Q: How does a small binder grip a patch where lysines sit beside a cluster of aspartates and glutamates, with a few aromatic and polar residues between them? A charge that suits one neighbour may repel the next. The target is mannosyl-glycoprotein endo-beta-N-acetylglucosaminidase from Peptacetobacter, possibly one domain of it, and the binder is a nanobody.
Target sequence: MFNKNNISGLSHTTKEELSFAVNKLKPNNALSNLTEYFLKAEKNYDINAVILLSIACLESNYGLSKLAKDKNNLFGIDARDSLQGKPNYGKDFETKEDCIDHAGHRLGMQYLKRDSKADWRYCGGKQDIYSVGKKWCTRTSWADSVLSVATRLEKAIEEYRGLEKVDYEKKYKELKSKLEELVKELEND
Starting nanobody, the first parent sequence: QVQLVESGGGLVQAGGSLRLSCGASGTDFSIYIMGWYRQASGKQRELVASITAGGRTEYADSVKGRFTISRDNAKNTVYLQMNSLKPEDTAVYYCKAKRWKSGKEYDYWGQGTQVTVSS

A model of the two together, with the target as the first chain:
């Protein structure tokens, strides 16, 4: 579902799977109804939706942080330490969806794709989570924290897929039994 | 806010090639999904090809293998290379820029450029 050595890859997930996974990790979160926008960012900007969602979970406490509530800011965009407690701490977004699109564009089109010679803030074609973390955040543990969340989401998605398979098998068996009964009725005149 | 200008249309014989260009002006071109659409006389406008900001492409079945969409974000330009042209490809070709914002989908269209393929 994700690769720590290349976070531009496709997740091969659905909004329902991501929603289930976030709800599993943190009940009463503020992200589970936004999961389609993580997939829209993945599609447009080539940033892995599981990774992007993991960053939002980490940075915003699953959408419950003060910055998320007050400014729709799920990623700590422009939340510099020197500005803590000031009105301009963190970028203001009209909607959380706009923040997801902004972060997806920044990571997918700027951090992962721009030549680092032209812009020291970006990764010069390196696509691993640790290279991104060095440019995104000053904390050395950031990449490991993101991967920890991503691994937990992946396990929850695998659980969801198992439950869904069982449900389809039950429905198929029930339909097959109904069809077999109907065929027997048609044969008995 | 986004202005799109197509060029490169014209008359070409069947089996020939054309390259369409669409120049965009406005803010950051790299936030848009770009596409080429076409409308033949008396028909509905249809998708020909699309390309995401990150470079992922999609094609209508009728043009797959013959047409190639590409983009140059530094030049704010999207291209459609059309090879092995058929009379059925005759249409007005439109450039489209799409983005999603605040629960709404925003579409911006160019003026169109005529492509005519003679038999």

A: Both chains are numbered sequentially as shown. The target's Lys40 and Lys43 supply positive charge; its Asp46, Glu94, Glu97, Asp98 and Asp101 supply negative charge. Target Asn44 lies among them, with Tyr45, His105 and Met109 nearby. The nanobody's first two loops meet Asn44 and His105, while its third loop brings Arg99 and Lys101 to the acids. All structures and binding changes here are computed by a prediction model, and none is measured in a laboratory.

Q: Start in the first loop, with aspartate 28 to asparagine. What does that residue do?

A: In the parent, Asp28 makes only slight contact with target His105. The mutant is predicted to bind more tightly, so Asn28 joins the parent sequence. Asn28 touches His105 just as lightly, but the nanobody's Ser30 gains a hydrogen bond to target Asp115, while Trp100 loses its contacts with Tyr37 and Glu97. Removing a negative charge from a region that includes Asp115 may help.

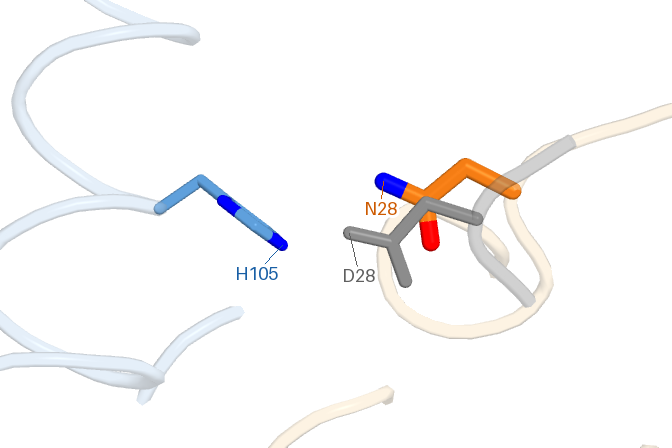
Aspartate 28 to asparagine in gray and orange, near target His105 in blue. These views use one predicted model apiece and draw its polar contacts as dashes; only those that persist from model to model count as bonds in the text.

Q: Next, glutamate 58 to tryptophan, in the second loop?

A: Glu58 lies near target Lys43, with little direct contact. This mutant is predicted to bind far more weakly, and the parent stays. The model finds no dependable placement for Trp58, so its contacts can't be read. A likely factor is the swap of a negative charge near a lysine for a large neutral ring.

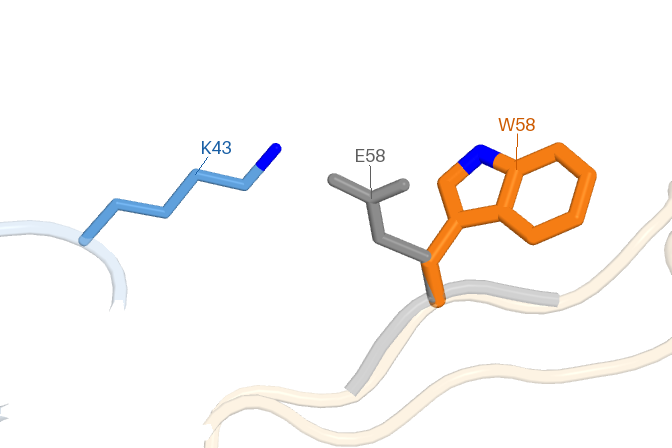
Glutamate 58 to tryptophan, laid onto the parent's pose, with target Lys43.

Q: And isoleucine 31 to tryptophan?

A: Ile31 hydrogen-bonds to target Asn44 through its backbone and rests its side chain against His105. Predicted binding is about the same, so the mutation isn't carried forward. Trp31 keeps both contacts and also reaches His102, but Ser30 loses Asp115, and Lys101 loses its salt bridges with Glu94 and Asp98. The added aromatic contact may roughly offset those losses.

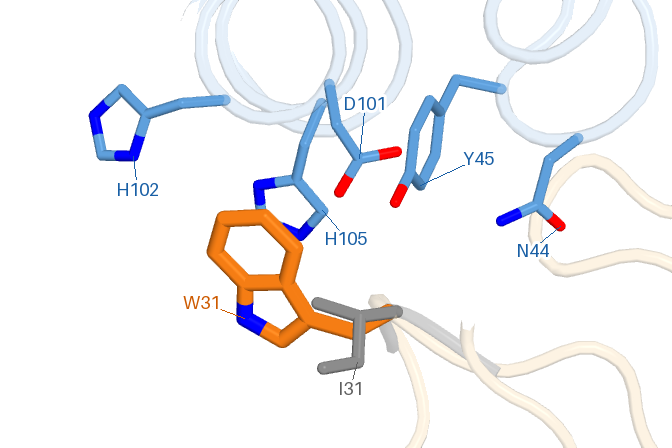
Isoleucine 31 to tryptophan, with target Asn44, Tyr45, Asp101, His102 and His105.

Q: Now a pair: serine 30 to glycine with isoleucine 33 to proline.

A: Ser30 hydrogen-bonds to target His105 and Asp115, and Ile33 sits against Asn44. Together the mutations are predicted to weaken binding greatly; the parent is kept. Neither new residue is placed reliably. Glycine has no hydroxyl to replace serine's, and proline restricts the backbone, but the pair can't show which matters more.

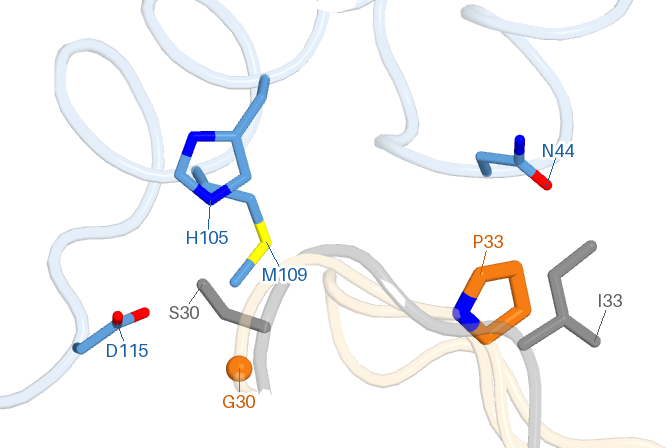
Serine 30 to glycine and isoleucine 33 to proline, with target Asn44, His105, Met109 and Asp115.

Q: What about tyrosine 32 to glycine?

A: Tyr32 has only a light contact with target Asn44. Even so, the mutant is predicted to bind far more weakly, and it is set aside. Gly32 has no trustworthy position in the model. So small a contact doesn't explain so large a loss; the tyrosine may instead help hold the loop in shape.

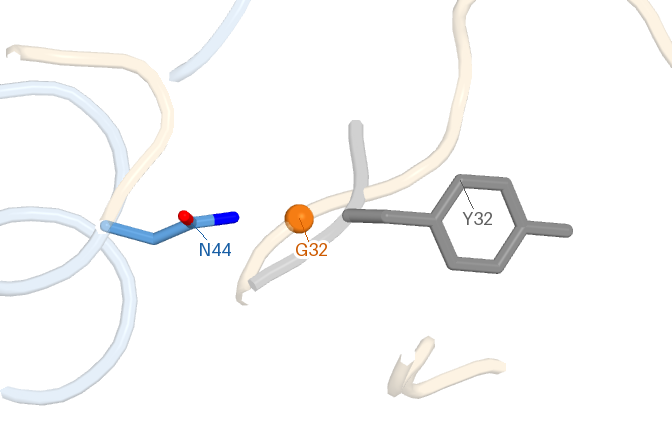
Tyrosine 32 to glycine, laid onto the parent's pose, with target Asn44.

Q: Return to position 28, with asparagine 28 to glutamine.

A: Asn28 brushes target His105. The mutant's predicted binding is essentially unchanged, and Asn28 remains in the parent. Gln28 has no steady contact with the target, and Ser30 loses Asp115, yet Glu58 gains a salt bridge with Lys43 and Trp100 regains Tyr37. Both side chains are neutral and polar, which fits the small difference.

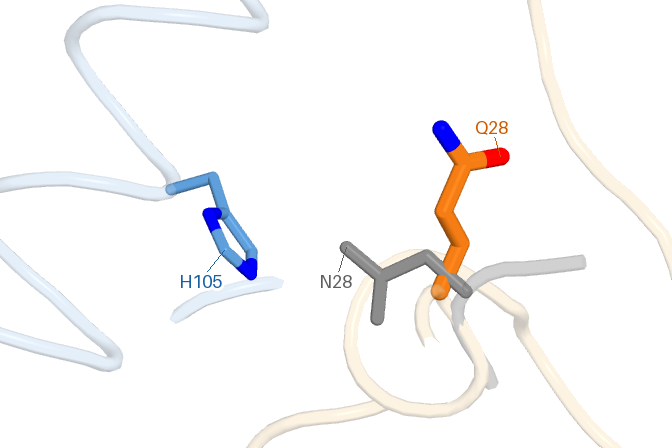
Asparagine 28 to glutamine, with target His105.

Q: Another pair: serine 30 to tyrosine and alanine 53 to glycine.

A: Ser30 bonds to target His105 and Asp115. Ala53 pairs backbone to backbone with Asn44 and lies against Asn44, Tyr45 and Met109. The double mutant is predicted to bind far more weakly, so neither mutation is kept. Neither residue is confidently placed. Tyr30 is much bulkier and Gly53 lacks a side chain to fill the contact, but their effects can't be separated.

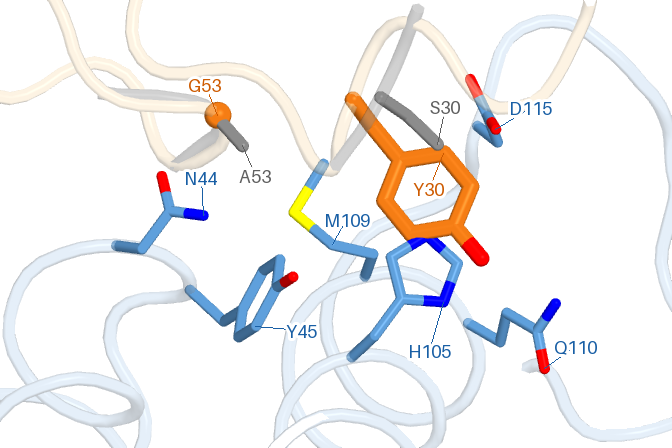
Serine 30 to tyrosine and alanine 53 to glycine, laid onto the parent's pose, with target Asn44, Tyr45, His105, Met109, Gln110 and Asp115.

Q: Beside it, glycine 54 to alanine?

A: Gly54 pairs its backbone with that of target Asn44. The mutant is predicted to bind more tightly, and Ala54 enters the parent sequence. The backbone pairing remains, and the new methyl group meets Tyr45 and Asp46. That small added contact is the likely source of the gain.

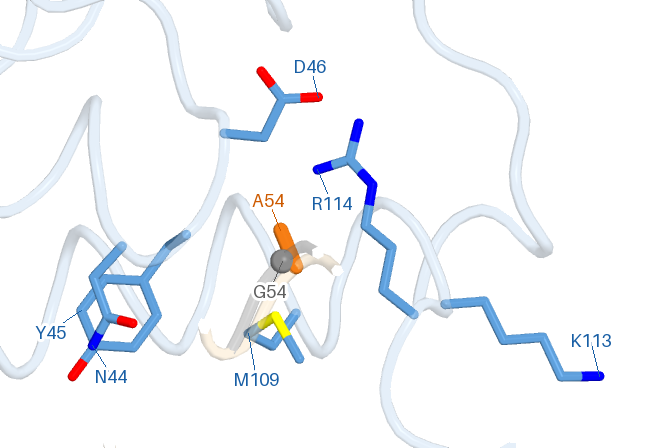
Glycine 54 to alanine, with target Asn44, Tyr45, Asp46, Met109, Lys113 and Arg114.

Q: From that parent, alanine 54 to serine together with tryptophan 100 to aspartate.

A: Ala54 has the contacts just described, and Trp100 now lies against target Lys40. The double mutant is predicted to bind far more weakly; the parent stands. Neither replacement has a reliable placement. Asp100 might attract Lys40, but it also puts negative charge in a region rich in acids. Whether it or Ser54 does the damage remains open.

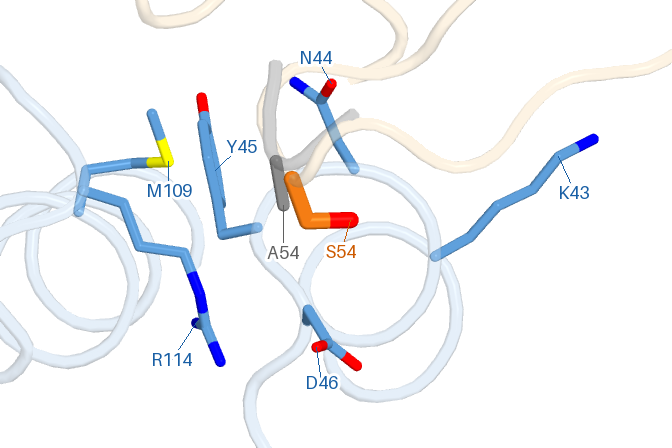
Alanine 54 to serine, laid onto the parent's pose, with target Lys43, Asn44, Tyr45, Asp46, Met109 and Arg114.

Q: Then isoleucine 31 to valine with tryptophan 100 to arginine?

A: Ile31 holds target Asn44 by its backbone and His105 by its side chain, while Trp100 lies on Lys40. This mutant is predicted to bind more tightly, and both mutations are carried forward. Val31 keeps its predecessor's contacts. Arg100 forms a salt bridge with Glu97, despite its like charge near Lys40. Glu58 also gains a salt bridge with Lys43 and Ser102 a hydrogen bond to Glu94, while Lys101 loses Glu94 and Asp98. The new Glu97 pairing is a plausible reason, though the two mutations aren't tested apart.

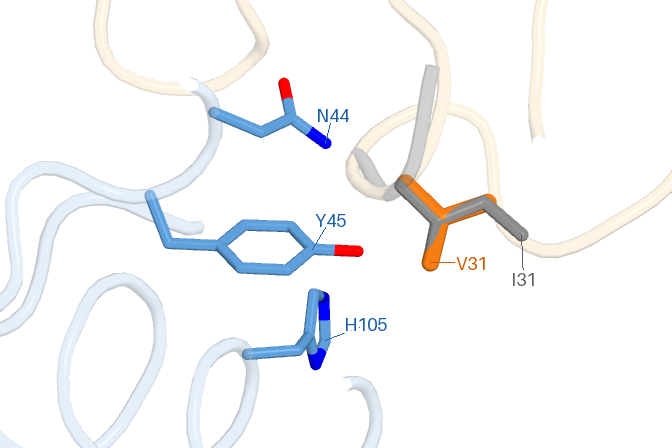
Isoleucine 31 to valine, with target Asn44, Tyr45 and His105.

Q: Against this newer parent, alanine 54 to proline?

A: Ala54 combines backbone pairing to target Asn44 with side-chain contact at Tyr45 and Asp46. The mutant is predicted to bind far more weakly and is dropped. Pro54 touches Asn44, Tyr45, Asp46 and Met109, but its backbone pairing is gone. Val31 also loses its bond to Asn44, and Thr52 its contacts with Lys43 and Asn44. Proline's restricted backbone, with less capacity for hydrogen bonding, probably disturbs this region.

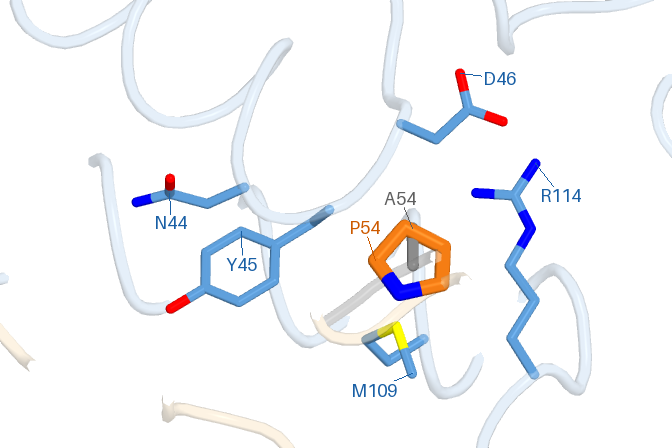
Alanine 54 to proline, with target Asn44, Tyr45, Asp46, Met109 and Arg114.

Q: Alanine 53 and alanine 54, both to glycine?

A: Both alanines pair with target Asn44 through their backbones; Ala53 also touches Tyr45 and Met109, and Ala54 touches Tyr45 and Asp46. The double mutant is predicted to bind far more weakly, leaving the parent as it was. Neither glycine is placed with confidence. Losing two methyl groups and gaining backbone freedom may both contribute, and the shares are unknown.

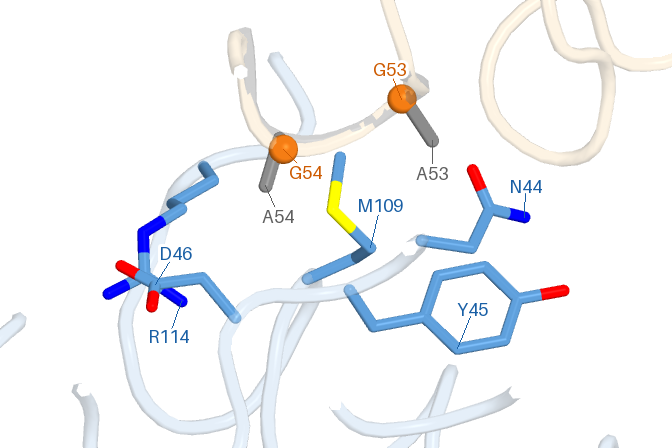
Alanines 53 and 54 to glycine, laid onto the parent's pose, with target Asn44, Tyr45, Asp46, Met109 and Arg114.

Q: Isoleucine 33 to phenylalanine, on its own?

A: Ile33 rests against target Asn44. Predicted binding becomes far weaker, so Ile33 stays. The model can't settle where Phe33 goes. The larger, flat ring may not fit the space that isoleucine fills.

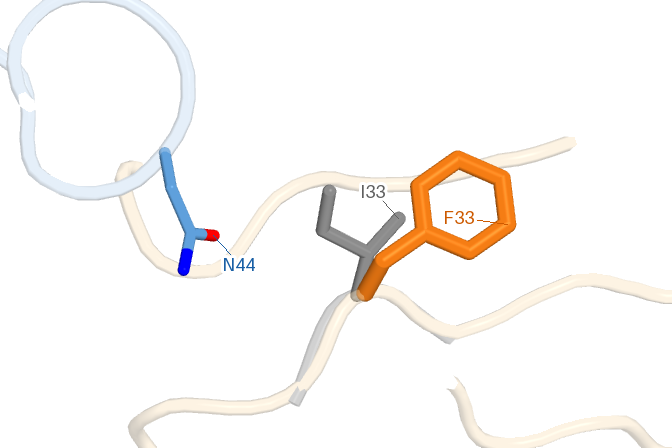
Isoleucine 33 to phenylalanine, laid onto the parent's pose, with target Asn44.

Q: Asparagine 28 to arginine, along with tyrosine 32 to isoleucine?

A: Asn28 lightly touches target His105, and Tyr32 lightly touches Asn44. The pair is predicted to bind far more weakly, and the parent is retained. Neither side chain has a dependable position. The slight original contacts don't account for the size of the loss, nor can it be assigned to one mutation.

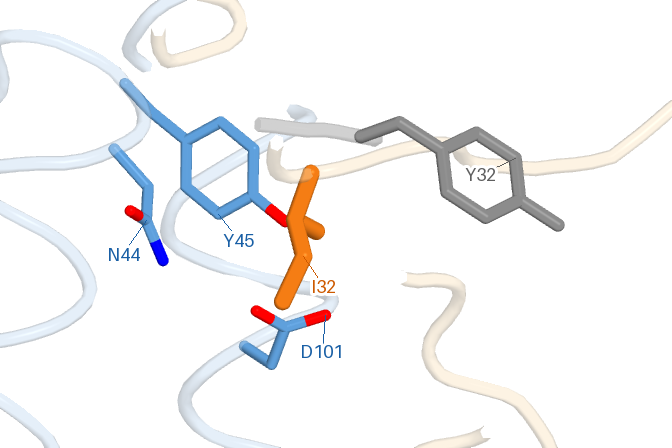
Tyrosine 32 to isoleucine, with target Asn44, Tyr45 and Asp101.

Q: In the third loop, arginine 99 to threonine and glycine 103 to arginine?

A: Arg99 forms a salt bridge with target Asp101, while Gly103 lies close to Glu97 with little contact. The double mutant is predicted to bind far more weakly and isn't adopted. Neither new residue is reliably placed. Thr99 has no charge with which to replace the salt bridge, a probable cost, but Arg103 may also contribute.

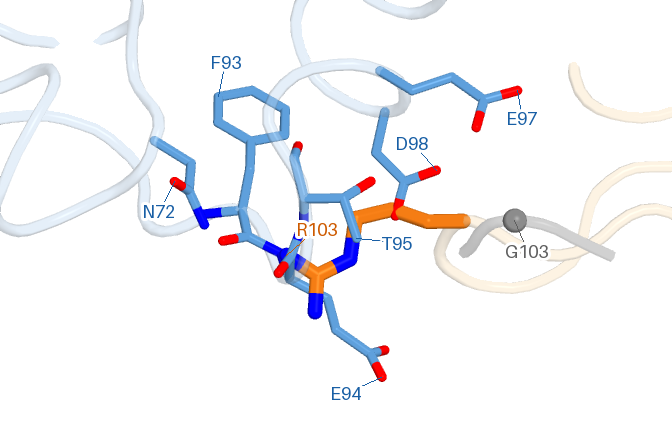
Glycine 103 to arginine, laid onto the parent's pose, with target Asn72, Phe93, Glu94, Thr95, Glu97 and Asp98.

Q: Serine 30 to alanine?

A: Ser30 hydrogen-bonds to target His105 and Asp115. This single mutation is predicted to weaken binding greatly, so serine is kept. Ala30 makes only faint contact with Tyr45, His105 and Met109; a new backbone bond from Gly103 to Glu97 doesn't compensate. The missing hydroxyl is the likely cause.

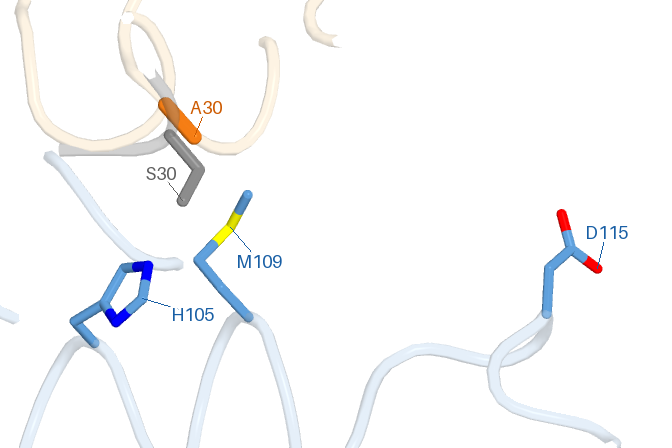
Serine 30 to alanine, with target His105, Met109 and Asp115.

Q: Serine 102 to threonine?

A: Ser102 hydrogen-bonds to target Glu94 and Asp98 through its side chain, and to Asp98 through its backbone. The mutant is predicted to bind more weakly, though the drop isn't described as a large one, and Ser102 remains. Thr102 keeps the backbone bond and rests against Glu94, but loses both side-chain bonds; Thr52 also loses Lys43. The extra methyl group may prevent the hydroxyl from settling as serine's does.

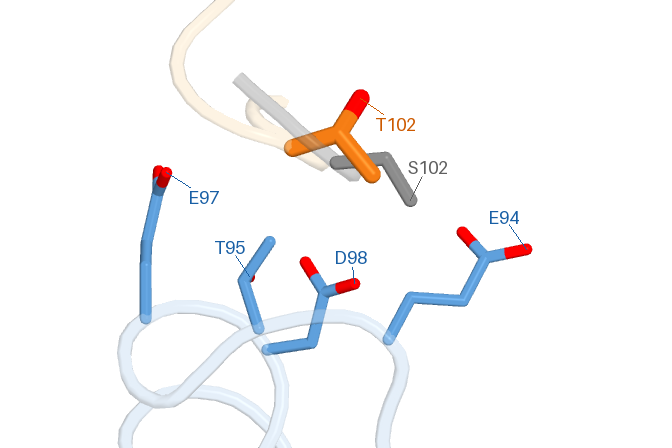
Serine 102 to threonine, with target Glu94, Thr95, Glu97 and Asp98.

Q: Valine 31 to threonine and threonine 52 to serine?

A: Val31 bonds to target Asn44 by its backbone and covers His105, while Thr52 touches Lys43 and Asn44. The double mutant is predicted to bind far more weakly, and the parent is unchanged. Both new residues lack a confident placement. Thr31 is more polar and Ser52 smaller, so each may lose contact, but the test can't divide the blame.

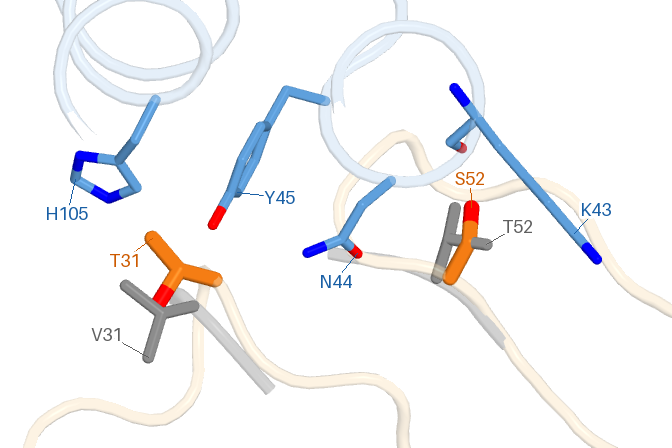
Valine 31 to threonine and threonine 52 to serine, laid onto the parent's pose, with target Lys43, Asn44, Tyr45 and His105.

Q: Which sequence is best overall, and what does this target want from a binder?

A: The best is the parent carrying asparagine 28, valine 31, alanine 54 and arginine 100. It is predicted to bind far more tightly than the starting nanobody.
Final sequence: QVQLVESGGGLVQAGGSLRLSCGASGTNFSVYIMGWYRQASGKQRELVASITAAGRTEYADSVKGRFTISRDNAKNTVYLQMNSLKPEDTAVYYCKAKRRKSGKEYDYWGQGTQVTVSS

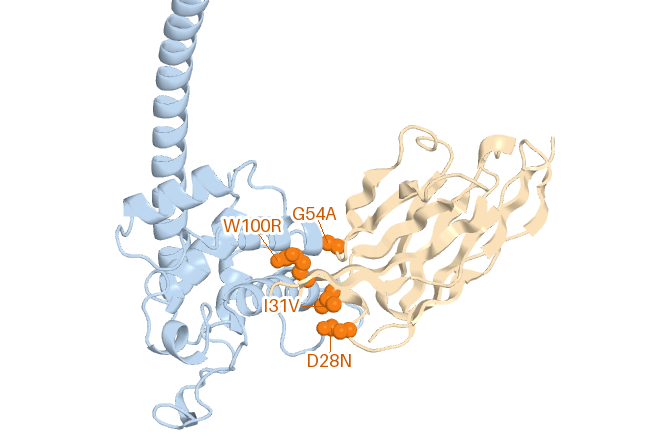
The whole final complex, with the target pale blue, the nanobody pale orange, and the side chains that differ from the start as orange spheres.

Q: So which positions matter, and what should each one hold?

A: The predictions favor a close fit around target Asn44, flanked by well-matched charges. Position 30 wants serine's small hydroxyl, for His105 and Asp115; removing it alone is costly. Position 31 accepts isoleucine, valine or tryptophan, while threonine fails only in a pair. Position 33 favors isoleucine over phenylalanine. Position 54 suits alanine, small enough to keep the backbone pairing while touching Tyr45 and Asp46; proline is to be avoided. Alanine 53 looks valuable, but its glycine variants were always paired with another mutation.

For charge, keep glutamate 58 near Lys43 rather than tryptophan. Arginine 99 faces Asp101 and arginine 100 faces Glu97, though neither was tested alone. Arginine 56, which reaches Asp46, was never varied. Serine 102 serves Glu94 and Asp98 better than threonine. Tyrosine 32 deserves protection despite its light contact, and position 28 favors a neutral polar residue over aspartate. Above all, the predictions advise against bulk or backbone changes where the loops meet Asn44.